Antibody variants against a NifU N-terminal domain

The target is a NifU N-terminal domain-containing protein of the NIF system for iron-sulfur cluster assembly. Its binding site spans helices, strands and loops, and combines exposed hydrophobic side chains with several charged ones.

Target sequence: MYSPEVLDHFQAPRNVGEIADADAIGEVGNPISGNNIKLYLKIDDERITDARFRTFGCAASIAASSKLTEIIIGQTLEDAQQIQNDTVAEALGGLPPTKMHCSAMAADGVHTAVENYRKRQGLS

The binder is an antibody Fv with a heavy chain (HC) and a light chain (LC).

Starting design: VH: QVQLVQSGAEVKKPGASVKVSCKASGYTFTDYWLNWVRQATGQGLEWMGWITPYNGDTGYAQKFQGRVTMTRNTSISTAYMELSSLRSEDTAVYYCARTLFKGGEFSFPYWGQGTTVTVSS VL: QSVLTQPPSVSAAPGQKVTISCSGSSSNIELGDVSWYQQLPGTAPKLLIWDDDLRASGIPDRFSGSKSGTSATLGITGLQTGDEADYYCGTRDFSGGIYGVFGGGTKLTVL

Numbering runs sequentially along each chain rather than following an antibody scheme, and residues without an HC or LC label belong to the target. All structures and binding changes described here are computational predictions, not observations. Each trial alters the working design, the best variant up to that point, and is compared with it.

1. As for HC Phe101→Tyr + HC Gly103→Thr, the binder is predicted to end up binding far worse. In the starting CDR-H3, HC Phe101 lies against target Phe10, Gln11, Ala59 and Ile62, while HC Gly103 grazes Thr55 and Ile62. Both changes add bulk and a hydroxyl, which may crowd this surface, but the variant cannot be placed reliably enough to tell. The starting design stays.

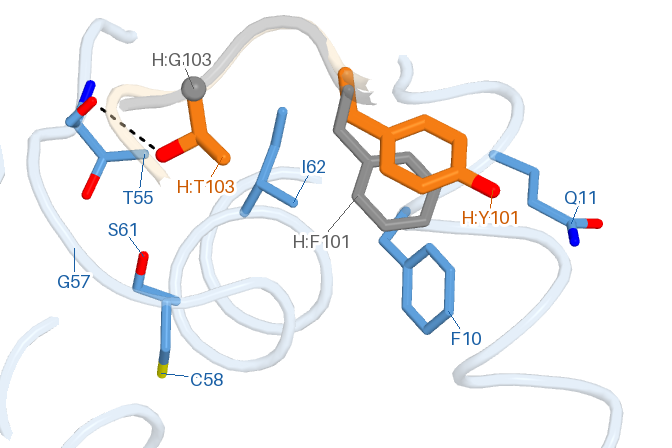
HC Phe101→Tyr + HC Gly103→Thr, with old side chains in gray, new ones in orange and target residues, including Phe10, Gln11, Thr55 and Ile62, in blue. The close-ups each come from a single predicted structure, whose polar contacts are dashed; some don't hold up in repeat predictions, and the text doesn't count them.

2. With HC Lys102→Arg + LC Asp51→Gln, predicted binding goes down sharply. HC Lys102 only skims the target, whereas LC Asp51 hydrogen-bonds to Tyr2 and forms a salt bridge with Lys99. Neutral glutamine cannot keep that charge pair, a plausible cost, although the variant's pose is uncertain and neither change is isolated. Both are dropped.

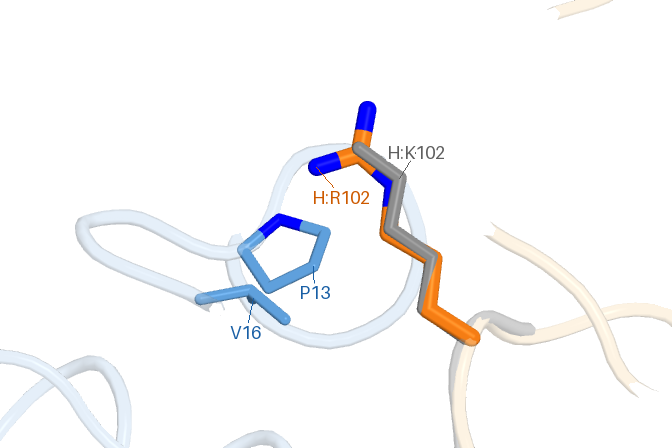
HC Lys102→Arg near target Pro13 and Val16, with the variant laid onto the earlier design's pose.

3. Modeling suggests that, upon HC Phe101→Gly, the binder gains a great deal of affinity. The ring's contacts disappear, and glycine merely brushes Phe10. However, HC Leu100 and HC Glu105 now settle against Phe10 and LC Phe94 reaches Phe56, while LC Asp33 leaves Cys58. Removing the ring may give CDR-H3 the room or flexibility to seat better. This variant becomes the working design.

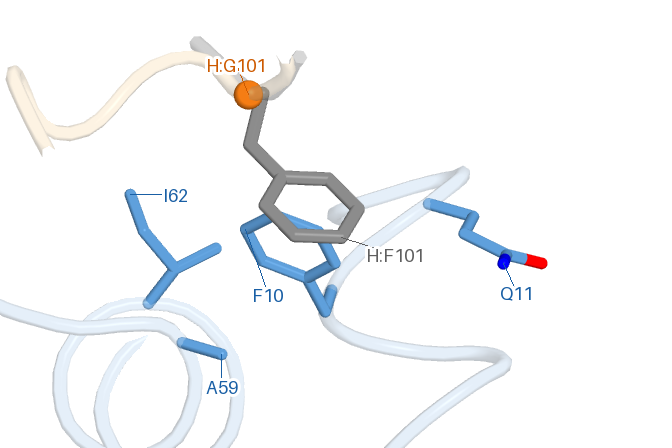
HC Phe101→Gly beside target Phe10, Gln11, Ala59 and Ile62.

4. The LC Arg92→Val variant's predicted binding falls far short of the working design's. The CDR-L3 arginine makes only glancing contact with Phe56, and the valine variant has no dependable pose, so contacts do not explain the loss. Arginine is retained.

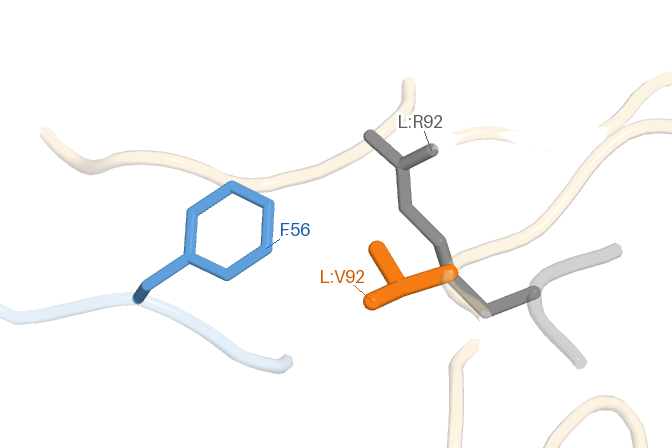
LC Arg92→Val beside target Phe56.

5. After LC Leu54→Tyr + LC Arg92→Phe, the computed affinity is much lower. LC Leu54 rests on Tyr2; its replacement also reaches Met1 and Leu7 and hydrogen-bonds to the Tyr2 backbone. LC Phe92 meets Phe56 as LC Phe94 loses it. Given trial 4, removing the arginine may outweigh the added contacts. Neither change is kept.

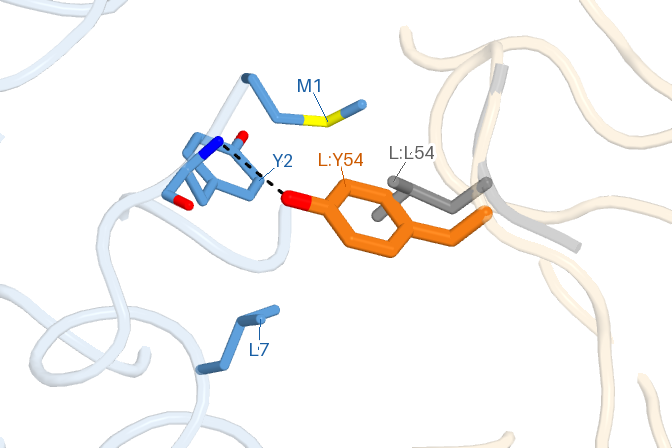
LC Leu54→Tyr with target Met1, Tyr2 and Leu7.

6. The binder with HC Lys102→Leu + LC Asp33→Glu is expected to bind more tightly than the working design. HC Lys102 contacts Pro13, whereas leucine extends across a hydrophobic patch of Pro13, Val16, Phe53 and Ile62. HC Asp31 also meets Val16, and LC Glu33 preserves the aspartate's salt bridge to Lys99. Burying the patch is a plausible reason, though the two changes cannot be credited separately. Both are carried forward.

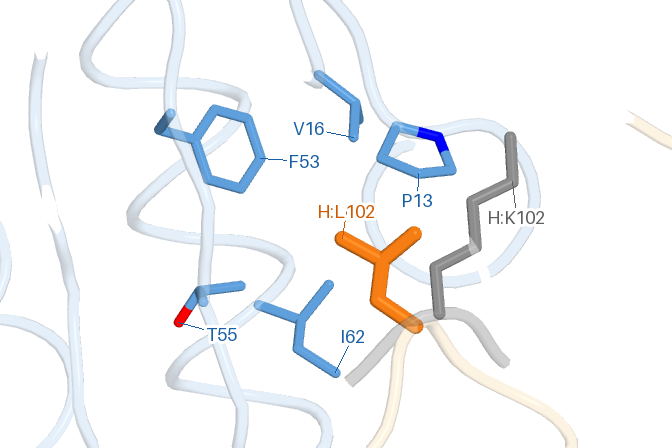
HC Lys102→Leu among target Pro13, Val16, Phe53, Thr55 and Ile62.

7. As for HC Tyr54→Asp, the modelled binder ends up binding far worse. The CDR-H2 tyrosine lies against Glu18 and Arg54. Aspartate forms a salt bridge with Arg54 but brings its negative charge close to Glu18, and HC Leu102 loses Phe53 and Ile62. Repulsion and lost packing probably cost more than the bridge returns. Tyrosine stays.

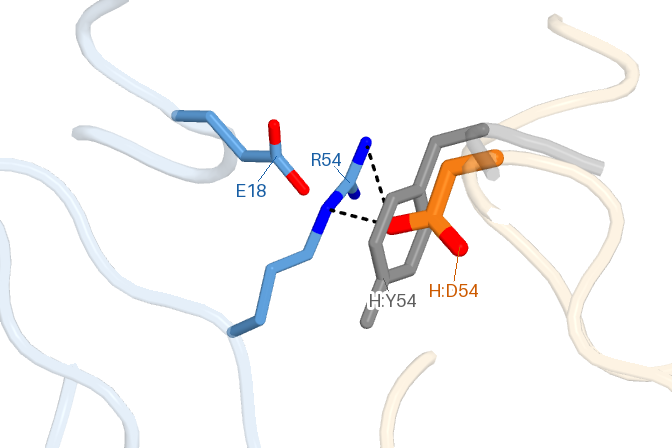
HC Tyr54→Asp beside target Glu18 and Arg54.

8. With HC Gly103→Ser + LC Phe94→Tyr, computed binding drops steeply. Serine keeps the glycine's main-chain hydrogen bond with Gly57 and adds contacts with Thr55, Phe56, Gly57 and Ile62, but HC Leu102 loses Phe53 and HC Asp31 loses Val16. At LC 94, tyrosine keeps Ser33 and trades Gly34 for Phe56. Either change could disturb the fit, and both are discarded.

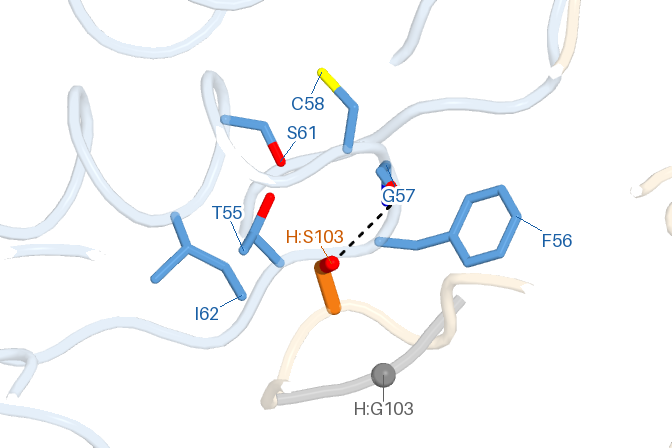
HC Gly103→Ser with target Thr55, Phe56, Gly57 and Ile62.

9. Modeling suggests that, upon HC Leu100→Met + LC Trp50→Thr, the binder loses much of its affinity. Methionine touches Phe10 as leucine does. The framework residue LC Trp50, however, covers Leu7, Phe10 and Ala59, and the small threonine makes no lasting contact. Uncovering this nonpolar helical surface is the likelier cause, though methionine may contribute. The working design is unchanged.

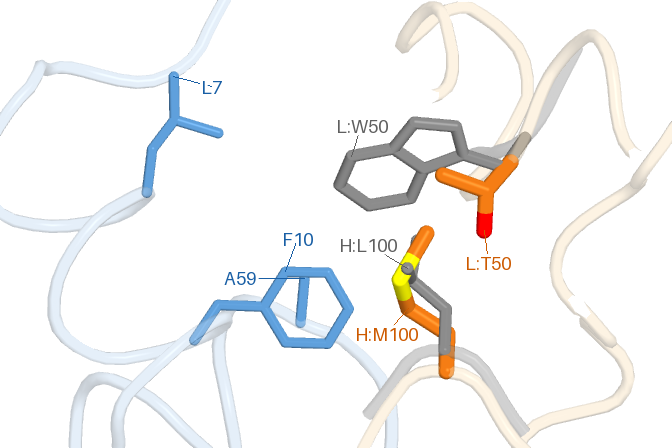
LC Trp50→Thr + HC Leu100→Met near target Leu7, Phe10 and Ala59.

10. In predicted binding, the HC Leu102→Pro + LC Glu33→Asp variant greatly underperforms the working design. Proline retains Pro13, Val16 and Ile62 but not Phe53, while the restored LC Asp33 still pairs with Lys99. Proline's shorter reach and constrained backbone may suit the patch poorly, but, as in trial 6, the two positions change together. The pair is not adopted.

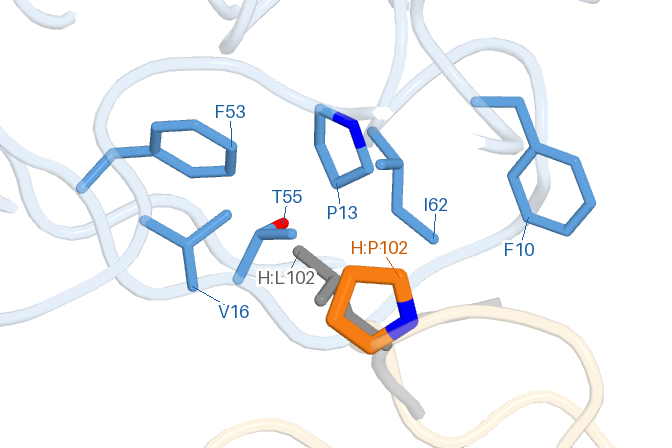
HC Leu102→Pro among target Pro13, Val16, Phe53 and Ile62.

11. After HC Gly103→Ser alone, the predicted affinity is far lower. The main-chain bond to Gly57 survives, and serine presses against Thr55, Phe56, Gly57 and Ile62, adding hydrogen bonds to the Gly57 and Cys58 backbones. This part of trial 8 therefore suffices for a large loss. The loop may lie too close to the target to fit a side chain comfortably, or need a conformation that favors glycine, which is retained.

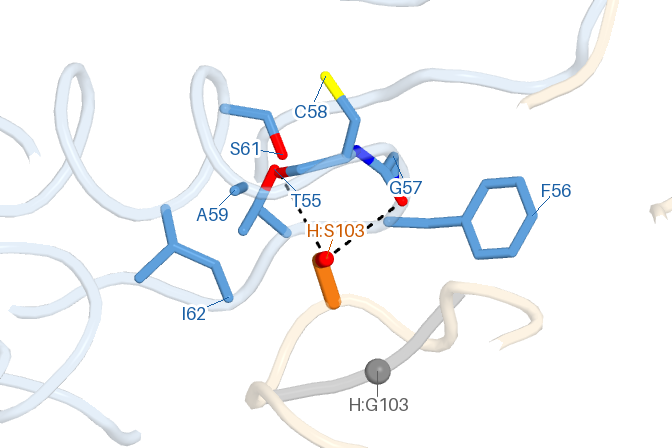
HC Gly103→Ser beside target Thr55, Phe56, Gly57, Cys58 and Ile62.

12. The binder with HC Glu105→Asp + LC Phe94→Lys is expected to bind about as tightly as the working design. The shorter acid gives up most of its contact with Phe10. Lysine loses the ring's contact with Gly34 but stays on Ser33 and hydrogen-bonds to its backbone, while LC Arg92 gains a hydrogen bond to Asn35. These positions may be tolerant, or the effects may cancel. Neither change is carried forward.

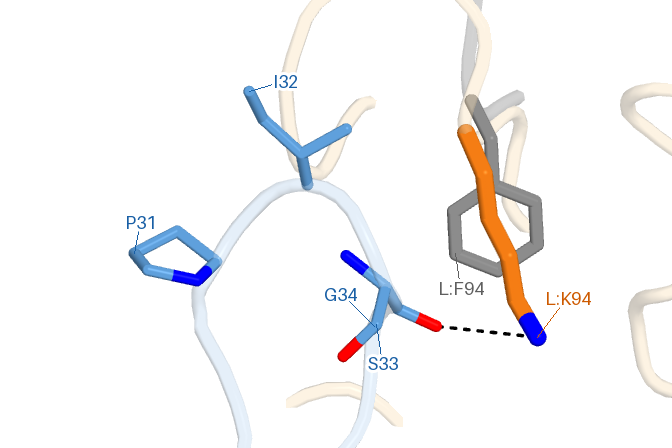
LC Phe94→Lys near target Pro31, Ile32, Ser33 and Gly34.

13. As for HC Tyr32→Ser + LC Arg92→Leu, the binder is predicted to end up binding much more weakly. Serine loses the tyrosine's faint contacts with Gln11 and Pro13. In the working design LC Arg92 hydrogen-bonds to the Gly34 backbone; leucine cannot, and leans on Phe56 instead. Together with trials 4 and 5, this suggests that nonpolar side chains substitute poorly for this arginine. Both changes are dropped.

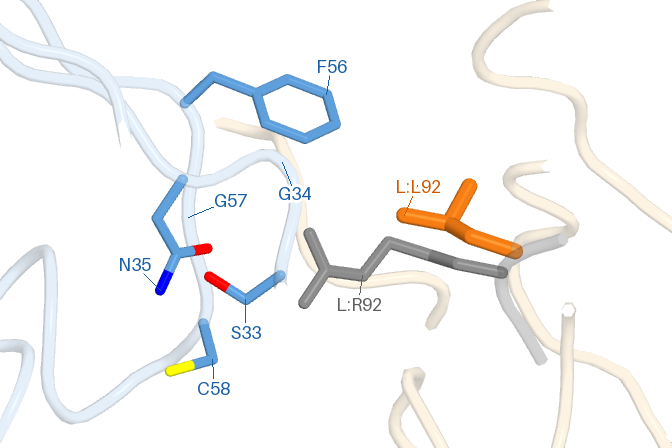
LC Arg92→Leu with target Ser33, Gly34, Asn35 and Phe56.

14. With HC Thr30→Glu + HC Trp33→Arg, predicted binding goes up. In CDR-H1, the backbone hydrogen bond from HC 30 to Arg54 gives way to a marginal contact. HC Arg33 lies against Phe56 as tryptophan does, and HC Thr52 and HC Tyr54 now join it there, while LC Phe94 leaves Gly34. The slimmer arginine may let CDR-H2 close around Phe56, and glutamate may weakly attract Arg54, but neither effect is isolated. Both changes enter the working design.

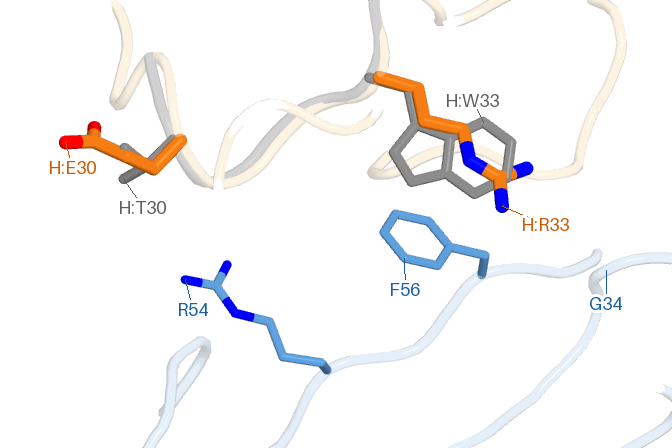
HC Trp33→Arg + HC Thr30→Glu near target Gly34, Arg54 and Phe56.

15. Modeling suggests that, upon LC Asp51→Phe + LC Ile98→Trp, the binder loses affinity. Phenylalanine contacts Tyr2, Leu7, Phe10 and Ala59 but forfeits the aspartate's hydrogen bond to Tyr2 and salt bridge with Lys99. The bond between HC Gly103 and Gly57 also disappears. Neither residue at LC 98 engages the target steadily, so the lost polar interactions are the likelier explanation. The changes are not kept.

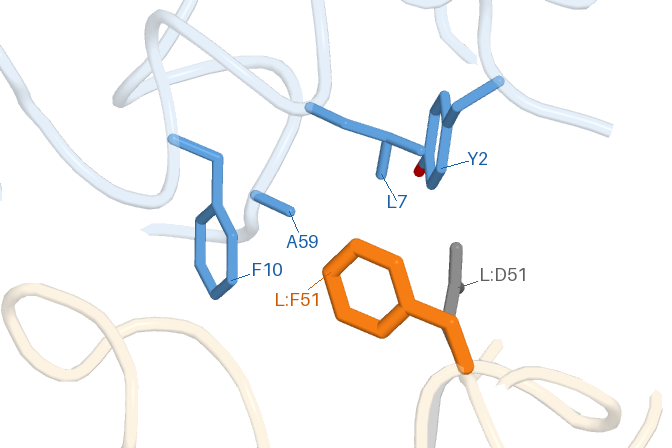
LC Asp51→Phe near target Tyr2, Leu7, Phe10 and Ala59, with the old binder laid onto the new pose.

The best design overall is that of trial 14, which is predicted to bind far better than the start. It carries HC Thr30→Glu + HC Trp33→Arg + HC Phe101→Gly + HC Lys102→Leu + LC Asp33→Glu.

Final design: VH: QVQLVQSGAEVKKPGASVKVSCKASGYTFEDYRLNWVRQATGQGLEWMGWITPYNGDTGYAQKFQGRVTMTRNTSISTAYMELSSLRSEDTAVYYCARTLGLGGEFSFPYWGQGTTVTVSS VL: QSVLTQPPSVSAAPGQKVTISCSGSSSNIELGEVSWYQQLPGTAPKLLIWDDDLRASGIPDRFSGSKSGTSATLGITGLQTGDEADYYCGTRDFSGGIYGVFGGGTKLTVL

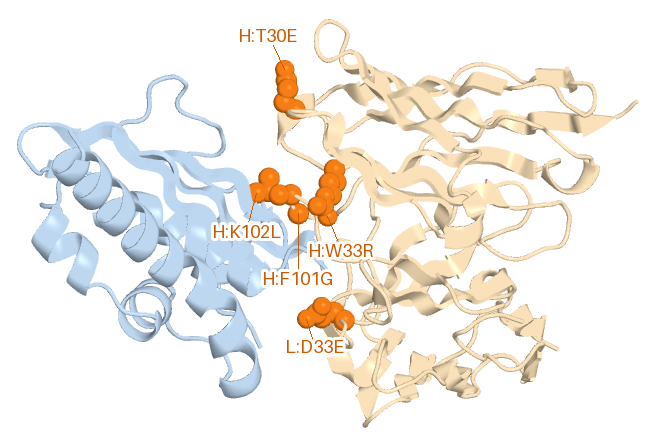
The whole final complex, with the target in pale blue, the binder in pale orange and side chains that differ from the start as orange spheres.

Against this target, the predictions favor a CDR-H3 with leucine at HC 102, covering Pro13, Val16, Phe53 and Ile62, between glycines at HC 101 and HC 103. They favor keeping aromatic rings at LC 50, over Leu7 and Phe10, and at HC 54, against Glu18, Arg54 and Phe56. Arginine at HC 33 also lies on Phe56 and is favored together with glutamate at HC 30. The preferred polar anchors are acids at LC 33 and LC 51 facing Lys99, and arginine at LC 92, which hydrogen-bonds to Ser33 and Asn35 in the final design. HC 105 and LC 94 appear more permissive, on the evidence of one paired trial.

The predictions argue against a ring at HC 101, even a small side chain at HC 103, a negative charge beside Glu18, and nonpolar replacements at LC 92. Extra contacts alone are a poor guide, since several variants gain them and are still predicted to bind worse.